# Fitting a nanobody to the helices of FliS

A protein surface that mixes oily and charged side chains asks two things of a binder: cover the hydrophobic parts closely, and give the nearby charges suitable neighbours. The site on FliS, a flagellar export chaperone from Sphingomonadales, posed this problem, with leucines, isoleucines and a tryptophan lying among glutamates on a mostly helical face.

The target sequence: MAANPYELVAVLFEELRDTLNLMIESARRNDDARMFQYRAKSLAILSGLDESLNFEVAGELAQTLHIIYTEAAKRIQSETRESLIERVESAREMIHEIEKAWAAIAIPN

The starting nanobody, 120 residues long: EVQLAESGGGLVEPGGSLRLSCAASGRVSDILFMGWGRQAPGKQRELVATILGGGYPAYVDSVKGRFTISRDNAKNTVYLQMNSLKPEDTAVYYCNAILNLFGPDGGRSWGQGTQVTVSS

Predicted complex (target, then binder):
């Protein structure tokens, strides 16, 4: 069964949230190998969400979501002096706000 | 609906600072994101910054490090602190609120705009 575009995006949000949780757990255990593995997966999912903007969302809303996804990607990478766990937690919360708003349109047309 | 009222624009020299304010009223509990866009003469409106309900900001590259968006949820107000202003920042600045993820504009509301002019 081919998922409609809305359903695909919803699955990506759920998978991203789960992967970010695993990244945080790995960082807390000082398990760098798994932490980097989950970071790479999270970045790939964010890339997929960003690509979906060309097929699912257009106009000024798409521009807004693009900069939010870009900021989330920045936060989960080790470019700042802030704690990695705090940065990843903030990215997870940003994505969760969008996930909840996306779920509000869950009824198919 | 949501009504947005901007203030704080003006004339400033290059290198100067301005602080814009945007007060939201109406169905403010429906707002997902608030933000700022700008439109220079002869150009299309472009996004500048957005801030999510949890207070997480995001910026376009051209203003990173110079502009700071923040919000005061008790007053339903967002601010744009603009530092190190350049002539290229000259534009009408519009506050916006995104209410949902349906359709191309997300139920977006725009304010009336406030003029920012950066000139020597």
């Amino acid at each position: 069964m081919a998922a409609n575009p809305y359903e695909l995006v919803a699955v990506l949000f759920e998978e991203l949230r789960d992967t970010l949780n695993l990244m945080i757990e790995s960082a807390r255990r000082n398990d760098d190998a798994r932490m980097f593995q989950y970071r790479a997966k999270s970045l790939a999912i964010l890339s997929g969400l960003d690509e979906s903007l060309n097929f699912e969302v257009a106009g000024e809303l798409a521009q807004t979501l693009h900069i939010i996804y870009t900021e989330a990607a920045k936060r989960i990478q080790s470019e700042t002096r802030e704690s990695l766990i705090e940065r990843v937690e903030s990215a997870r919360e940003m994505i969760h706000e969008i996930e909840k708003a996306w779920a509000a349109i869950a009824i198919p047309n | 609906e949501v009504q947005l009222a901007e203030s704080g624009g003006g004339l400033v020299e290059p290198g100067g600072s301005l602080r814009l304010s945007c007060a939201a009223s109406g169905r403010v509990s429906d707002i997902l994101f608030m933000g700022w866009g700008r439109q220079a003469p002869g150009k299309q409106r472009e996004l500048v910054a957005t801030i999510l309900g949890g207070g997480y900001p995001a910026y376009v590259d051209s203003v990173k490090g110079r502009f700071t968006i923040s919000r005061d949820n008790a007053k339903n107000t967002v601010y744009l602190q603009m530092n190190s202003l350049k002539p290229e920042d000259t534009a009408v600045y519009y506050c916006n609120a995104i209410l949902n993820l349906f359709g191309p504009d997300g139920g977006r509301s725009w304010g009336q705009g406030t003029q920012v002019t950066v000139s020597s």

Every structure and binding outcome here came from a prediction model, and none was measured. Residues are numbered sequentially along each chain, without an antibody numbering scheme. Each step mutated the parent, meaning the best nanobody up to that point, and was compared with it.

## Step 1: L101R

With L101R in CDR3, predicted binding was greatly reduced. The binder's Leu101 had rested against the target's Leu61, Ala101 and Trp102, whereas the arginine variant could not be docked with confidence. A likely reason is that this hydrophobic patch offered nothing to compensate for burying a charge. Leucine stayed.

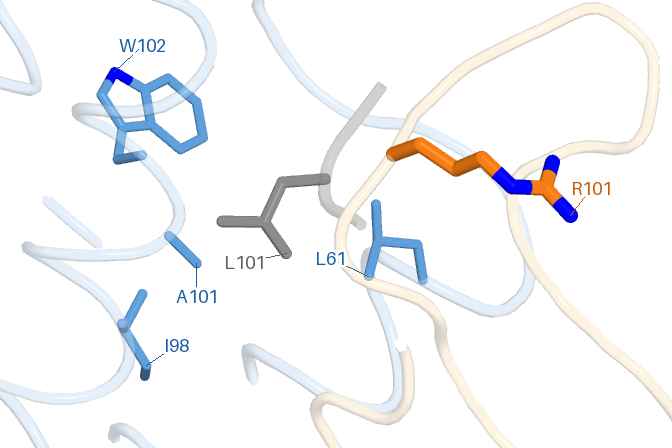
L101R laid onto the parent's pose near target Leu61, Ile98, Ala101 and Trp102, with the old side chain gray, the new one orange and the target's residues blue. These views use one predicted model apiece and draw its polar contacts as dashes; the discussion ignores those that don't recur across predictions.

## Step 2: Y59E

The CDR2 mutation Y59E ranked worse. Tyr59 had only grazed the target's Ile67, and glutamate found no lasting partner. Elsewhere, the binder's Phe33 and Val60 reached target Thr64 and Ile67, and the backbone of its Pro57 hydrogen-bonded to target Arg75. These gains did not explain the decline, and the mutation was dropped.

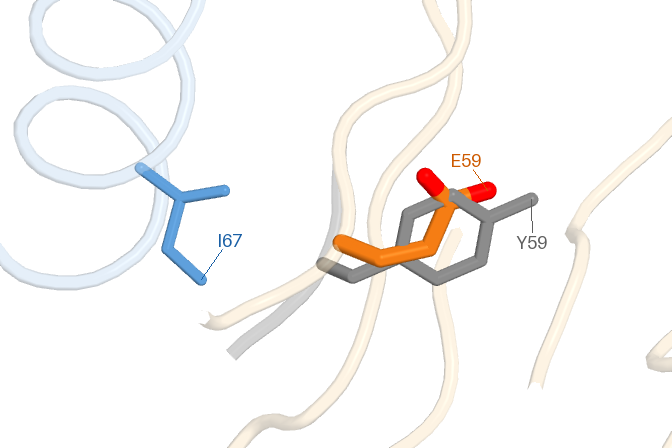
Y59E beside the target's Ile67.

## Step 3: G53R

G53R, also in CDR2, improved predicted binding. Glycine and arginine both made a backbone hydrogen bond to the target's Glu97, so no new contact accounted for the gain. One plausible explanation is electrostatic: a positive side chain near a glutamate can help without forming a fixed salt bridge. This variant became the parent.

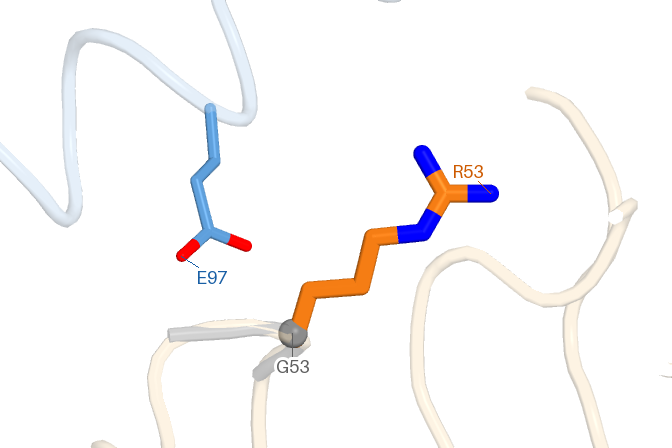
G53R and the target's Glu97.

## Step 4: A58G and G103F

Pairing A58G in CDR2 with G103F in CDR3 lowered predicted affinity. Ala58 had sat against target Ile67 and Glu71, but without its methyl group the residue merely brushed Ile67. Phe103, for all its bulk, hardly met target Leu61, just like the glycine before it.

The binder's Val60 picked up target Ile67, while its Thr50 lost Ile68 and its Arg108 lost hydrogen bonds to Thr64 and the Glu60 backbone. The interface may have loosened, though either mutation could have been responsible. Neither was kept.

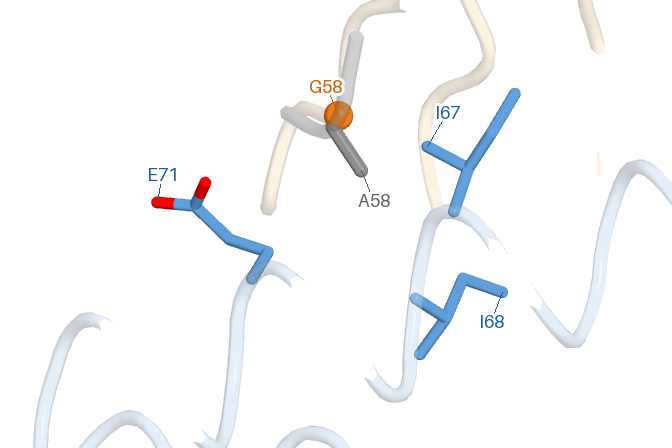
A58G with target Ile67, Ile68 and Glu71.

## Step 5: G54D and G106S

The variant carrying G54D in CDR2 and G106S in CDR3 was predicted to bind far worse. Gly54 had hydrogen-bonded through its backbone to target Glu97, and Gly106 had lain at the fringe of target Leu61. After the change, no reliable binding geometry emerged.

Aspartate could have repelled Glu97, and replacing either glycine could have strained a loop, since glycine allows backbone angles that other residues resist. The parent was retained.

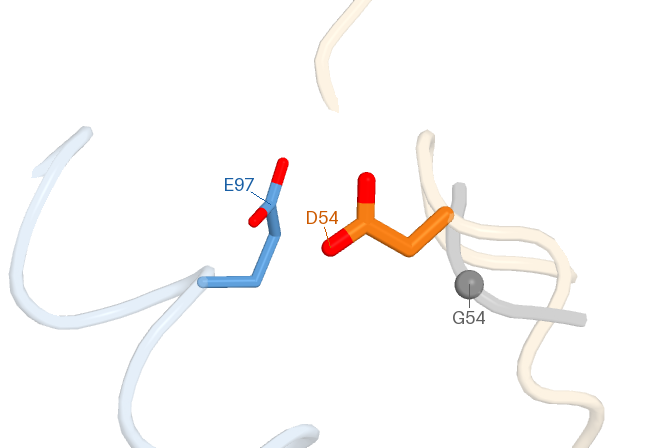
G54D next to the target's Glu97.

## Step 6: F102N and R108I

Predicted affinity was higher with the CDR3 mutations F102N and R108I. Asn102 lay against target Ile105, as the phenylalanine had. Arg108 had formed a salt bridge with target Glu60 and hydrogen bonds to its backbone and to Thr64, whereas Ile108 simply rested against Glu60. The binder's framework Leu47 also lost touch with Thr64.

The contacts alone did not explain the gain. Exposed salt bridges often contribute little because water competes for both partners, which may be why this one was dispensable. Neither mutation could be credited separately, and both were carried into the new parent.

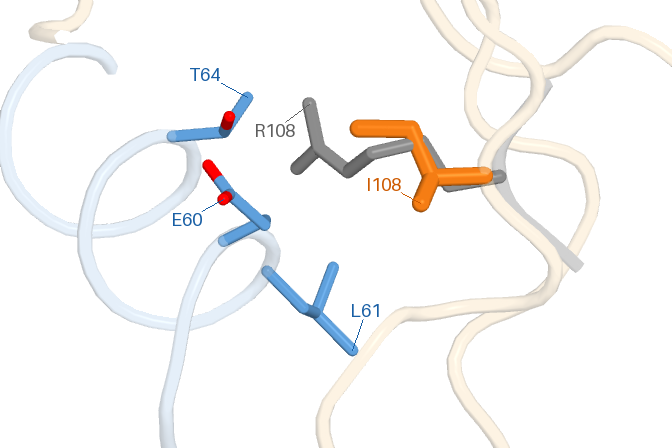
R108I with target Glu60, Leu61 and Thr64.

## Step 7: Y56S and L101G

Y56S in CDR2, together with L101G, sharply reduced predicted binding. Tyr56 had covered target Ser90, Glu93 and Met94, while Leu101 had occupied the patch formed by Leu61, Ala101 and Trp102. The variant had no dependable modelled complex. Shrinking both side chains probably removed too much packing surface, although their shares could not be separated. Both mutations were discarded.

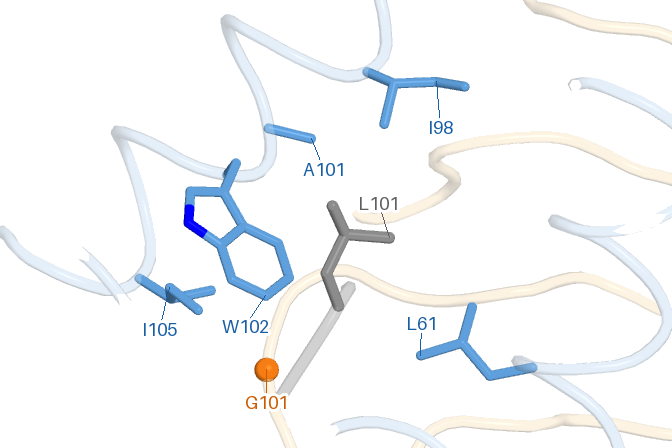
L101G laid onto the parent's pose, with target Leu61, Ile98, Ala101, Trp102 and Ile105.

## Step 8: R53G and G54D

Combining the reversion R53G with G54D ranked far worse. Both binder positions had made backbone hydrogen bonds to target Glu97, and the variant could no longer be placed confidently on FliS.

Glycine at 53 had supported binding in the starting model, and G54D had now featured in two variants without a credible pose. That cast suspicion on the aspartate, though it was never tested alone. The parent kept Arg53 and Gly54.

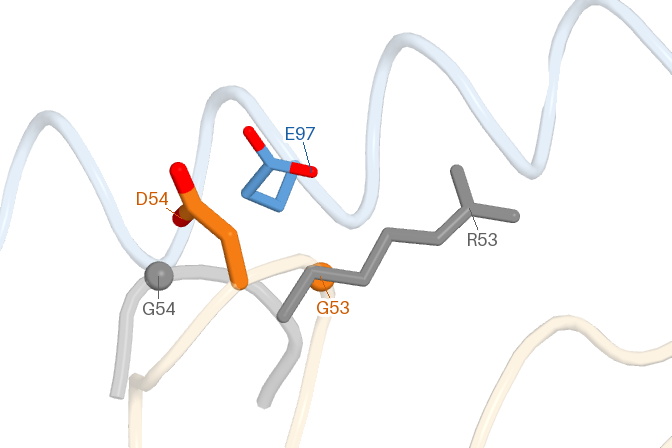
G54D and R53G near the target's Glu97.

## Step 9: R53D

R53D on its own gave much lower predicted affinity. The backbone hydrogen bond to target Glu97 survived, but the nanobody shifted, and its CDR1 residue Phe33 came away from target Thr64, Leu65 and Ile68. In the new position, binder Arg45 formed a salt bridge with Glu60 and binder Asn100 met Ala104.

Arginine had beaten glycine here, and aspartate fell far below arginine, a pattern consistent with attraction to or repulsion from Glu97. Arg53 remained.

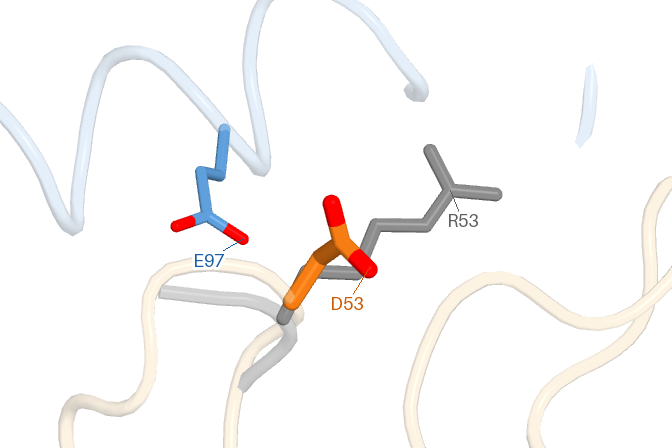
R53D and the target's Glu97.

## Step 10: N100L

The CDR3 mutation N100L was predicted to bind worse. Asn100 had scarcely reached target Leu61. Leu100 settled onto Leu61, Ala101 and Trp102, and the binder's Leu101 lost those same partners. Binder Lys64 gained a salt bridge with target Glu71, and binder Pro104 reached target Tyr6.

The new leucine thus took over a patch that was already covered, perhaps at the cost of a less comfortable loop shape. It was not adopted.

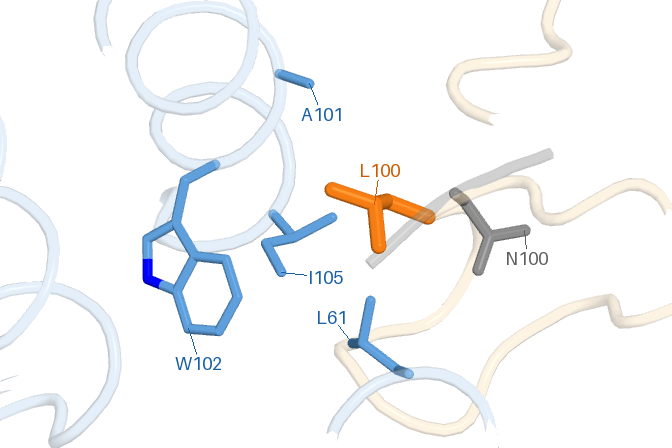
N100L with target Leu61, Ala101, Trp102 and Ile105.

## Step 11: T50Y and Y59F

Predicted binding fell steeply with T50Y and Y59F, both in CDR2. Thr50 had nestled against target Thr64, Ile67 and Ile68. Tyr50 touched and hydrogen-bonded to Thr64 but lost both isoleucines, and the binder's Ala58 also left Ile68. Phe59 stayed as marginal to Ile67 as the tyrosine had been.

The ring at 50 may have been too large for the space against the helix, though this pair could not prove it. The parent stood.

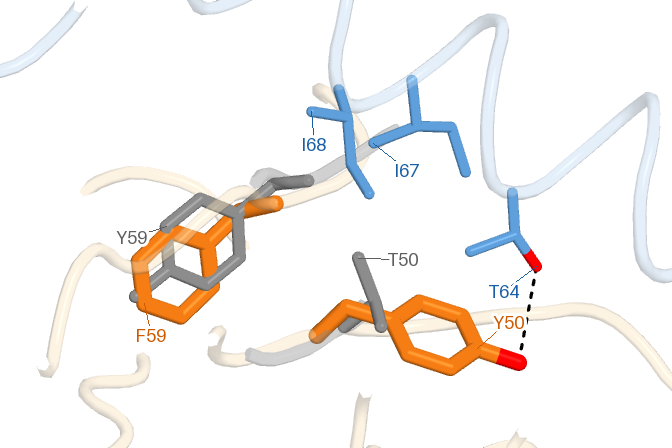
T50Y and Y59F with target Thr64, Ile67 and Ile68.

## Step 12: Y59D

Y59D left predicted binding essentially unchanged. Like tyrosine, aspartate only skimmed target Ile67. The binder's Leu47, Pro57 and Val60 gained contacts with target Thr64, Arg75 and Ile67 respectively, while its Thr50 lost Ile67 and its Ala58 lost Ile68.

Because glutamate had ranked worse on an earlier parent, charge alone could not explain the results at this position. With no clear gain, Tyr59 was kept.

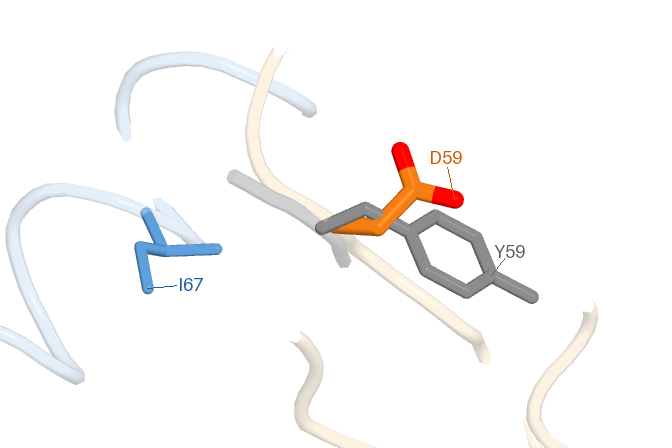
Y59D beside the target's Ile67.

## Step 13: Y56F

The Y56F variant ranked about level with the parent. Phenylalanine covered target Ser90, Glu93 and Met94 just as tyrosine had, suggesting that the ring did the packing and the hydroxyl added little. The parent continued with tyrosine.

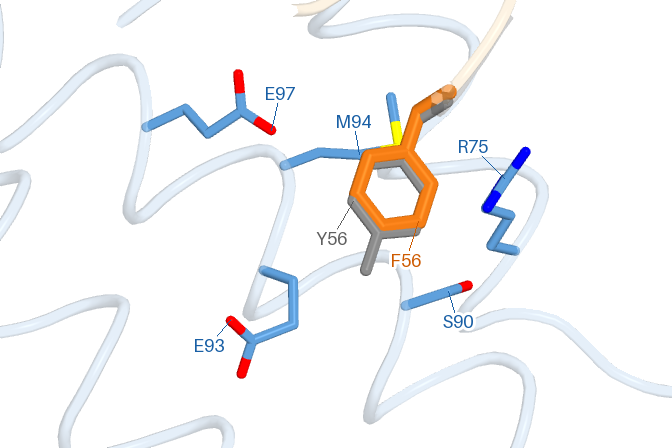
Y56F among target Arg75, Ser90, Glu93, Met94 and Glu97.

## Step 14: L52P and L101F

L52P in CDR2 plus L101F made predicted affinity far lower. Leu52 had spanned target Ile68, Met94 and Glu97, but proline retained only Glu97, and the binder's neighbouring Arg53 lost its backbone hydrogen bond. Phe101 kept leucine's partners and added target Leu65, Ile98 and Ile105.

Meanwhile, binder Phe33 traded Thr64 and Leu65 for Glu97, and the framework's Arg45 and Leu47 engaged target Glu60 and Thr64. Proline may have distorted CDR2, or the larger ring may have displaced Phe33. Neither mutation went forward.

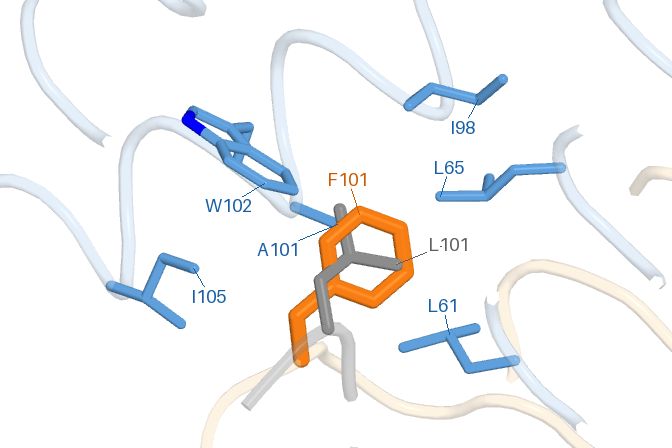
L101F with target Leu61, Leu65, Ile98, Ala101, Trp102 and Ile105.

## Step 15: L101W

L101W alone was predicted to bind much worse. Tryptophan kept target Leu61 and Trp102 and reached Ile105, but gave up Ala101. The binder's Phe33 lost Leu65, its Pro104 lost a backbone hydrogen bond with Leu61, and its Ile108 left Glu60, which instead made polar contacts with binder Arg45 and Trp110.

The bulky ring apparently could not be accommodated without disturbing its surroundings, so leucine was retained.

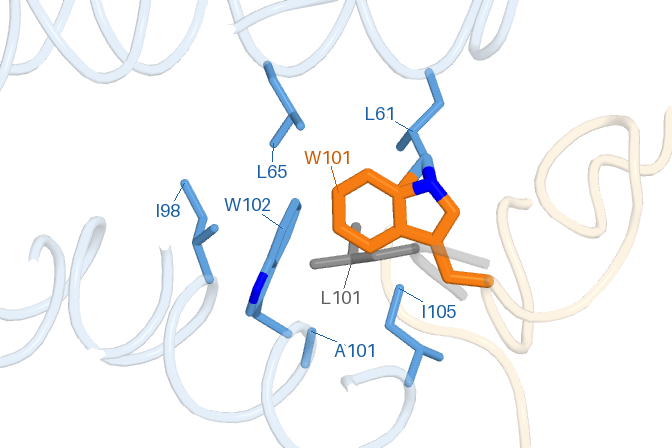
L101W with target Leu61, Leu65, Ile98, Ala101, Trp102 and Ile105.

## Step 16: L101A

L101A also ranked far worse, and the model found no convincing placement for it. A methyl group was presumably too short to cover target Leu61, Ala101 and Trp102 as leucine had. Together with the other substitutions here, this suggested that the patch selected for size as well as hydrophobicity. The mutation was rejected.

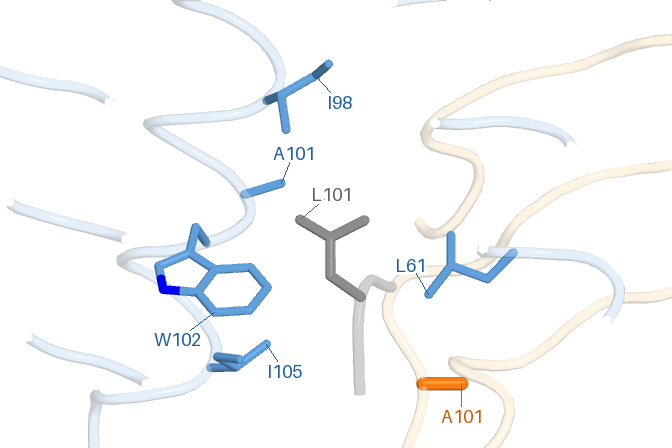
L101A laid onto the parent's pose, with target Leu61, Ile98, Ala101, Trp102 and Ile105.

## What the predictions favor on FliS

The best design was the one from step 6, carrying G53R, F102N and R108I. It ranked far better than the starting nanobody, and its interface was predicted with confidence.

The final sequence: EVQLAESGGGLVEPGGSLRLSCAASGRVSDILFMGWGRQAPGKQRELVATILRGGYPAYVDSVKGRFTISRDNAKNTVYLQMNSLKPEDTAVYYCNAILNLNGPDGGISWGQGTQVTVSS

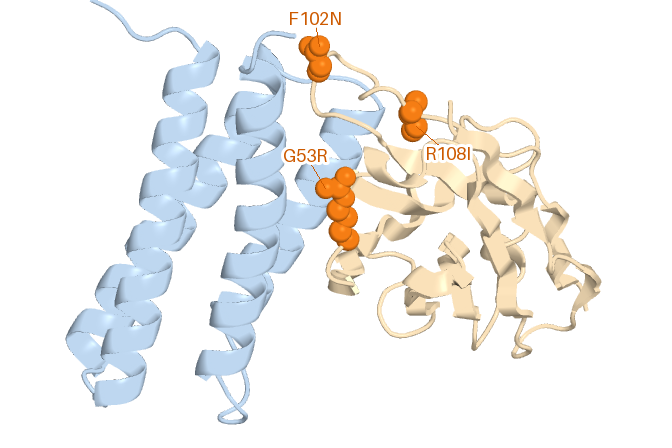
The final complex, with the target pale blue, the binder pale orange and the side chains that differ from the start as orange spheres.

The predictions favored a medium-sized hydrophobic side chain at binder position 101, against target Leu61, Ala101 and Trp102. Leucine outranked every variant with a smaller, larger or charged residue there. Binder Phe33 covered target Thr64, Leu65, Ile68 and Ile98. It was never mutated, but it lost Leu65 in several of the poorest variants.

In CDR2, the preferred designs kept compact Thr50 and Ala58 against target Ile67 and Ile68, Leu52 against Ile68 and Met94, and an aromatic ring at 56 over Met94. This evidence came mostly from paired mutations. Beside target Glu97, the predictions favored arginine at 53 and glycine at 54, with both backbone hydrogen bonds intact. In CDR3, asparagine at 102 and isoleucine at 108 were favored as a pair, with no need for a salt bridge to target Glu60.

The changes to avoid, by these predictions, were acidic residues near Glu97, a second leucine competing for Leu101's patch, and bulky rings that gained local contacts while the surrounding packing came apart.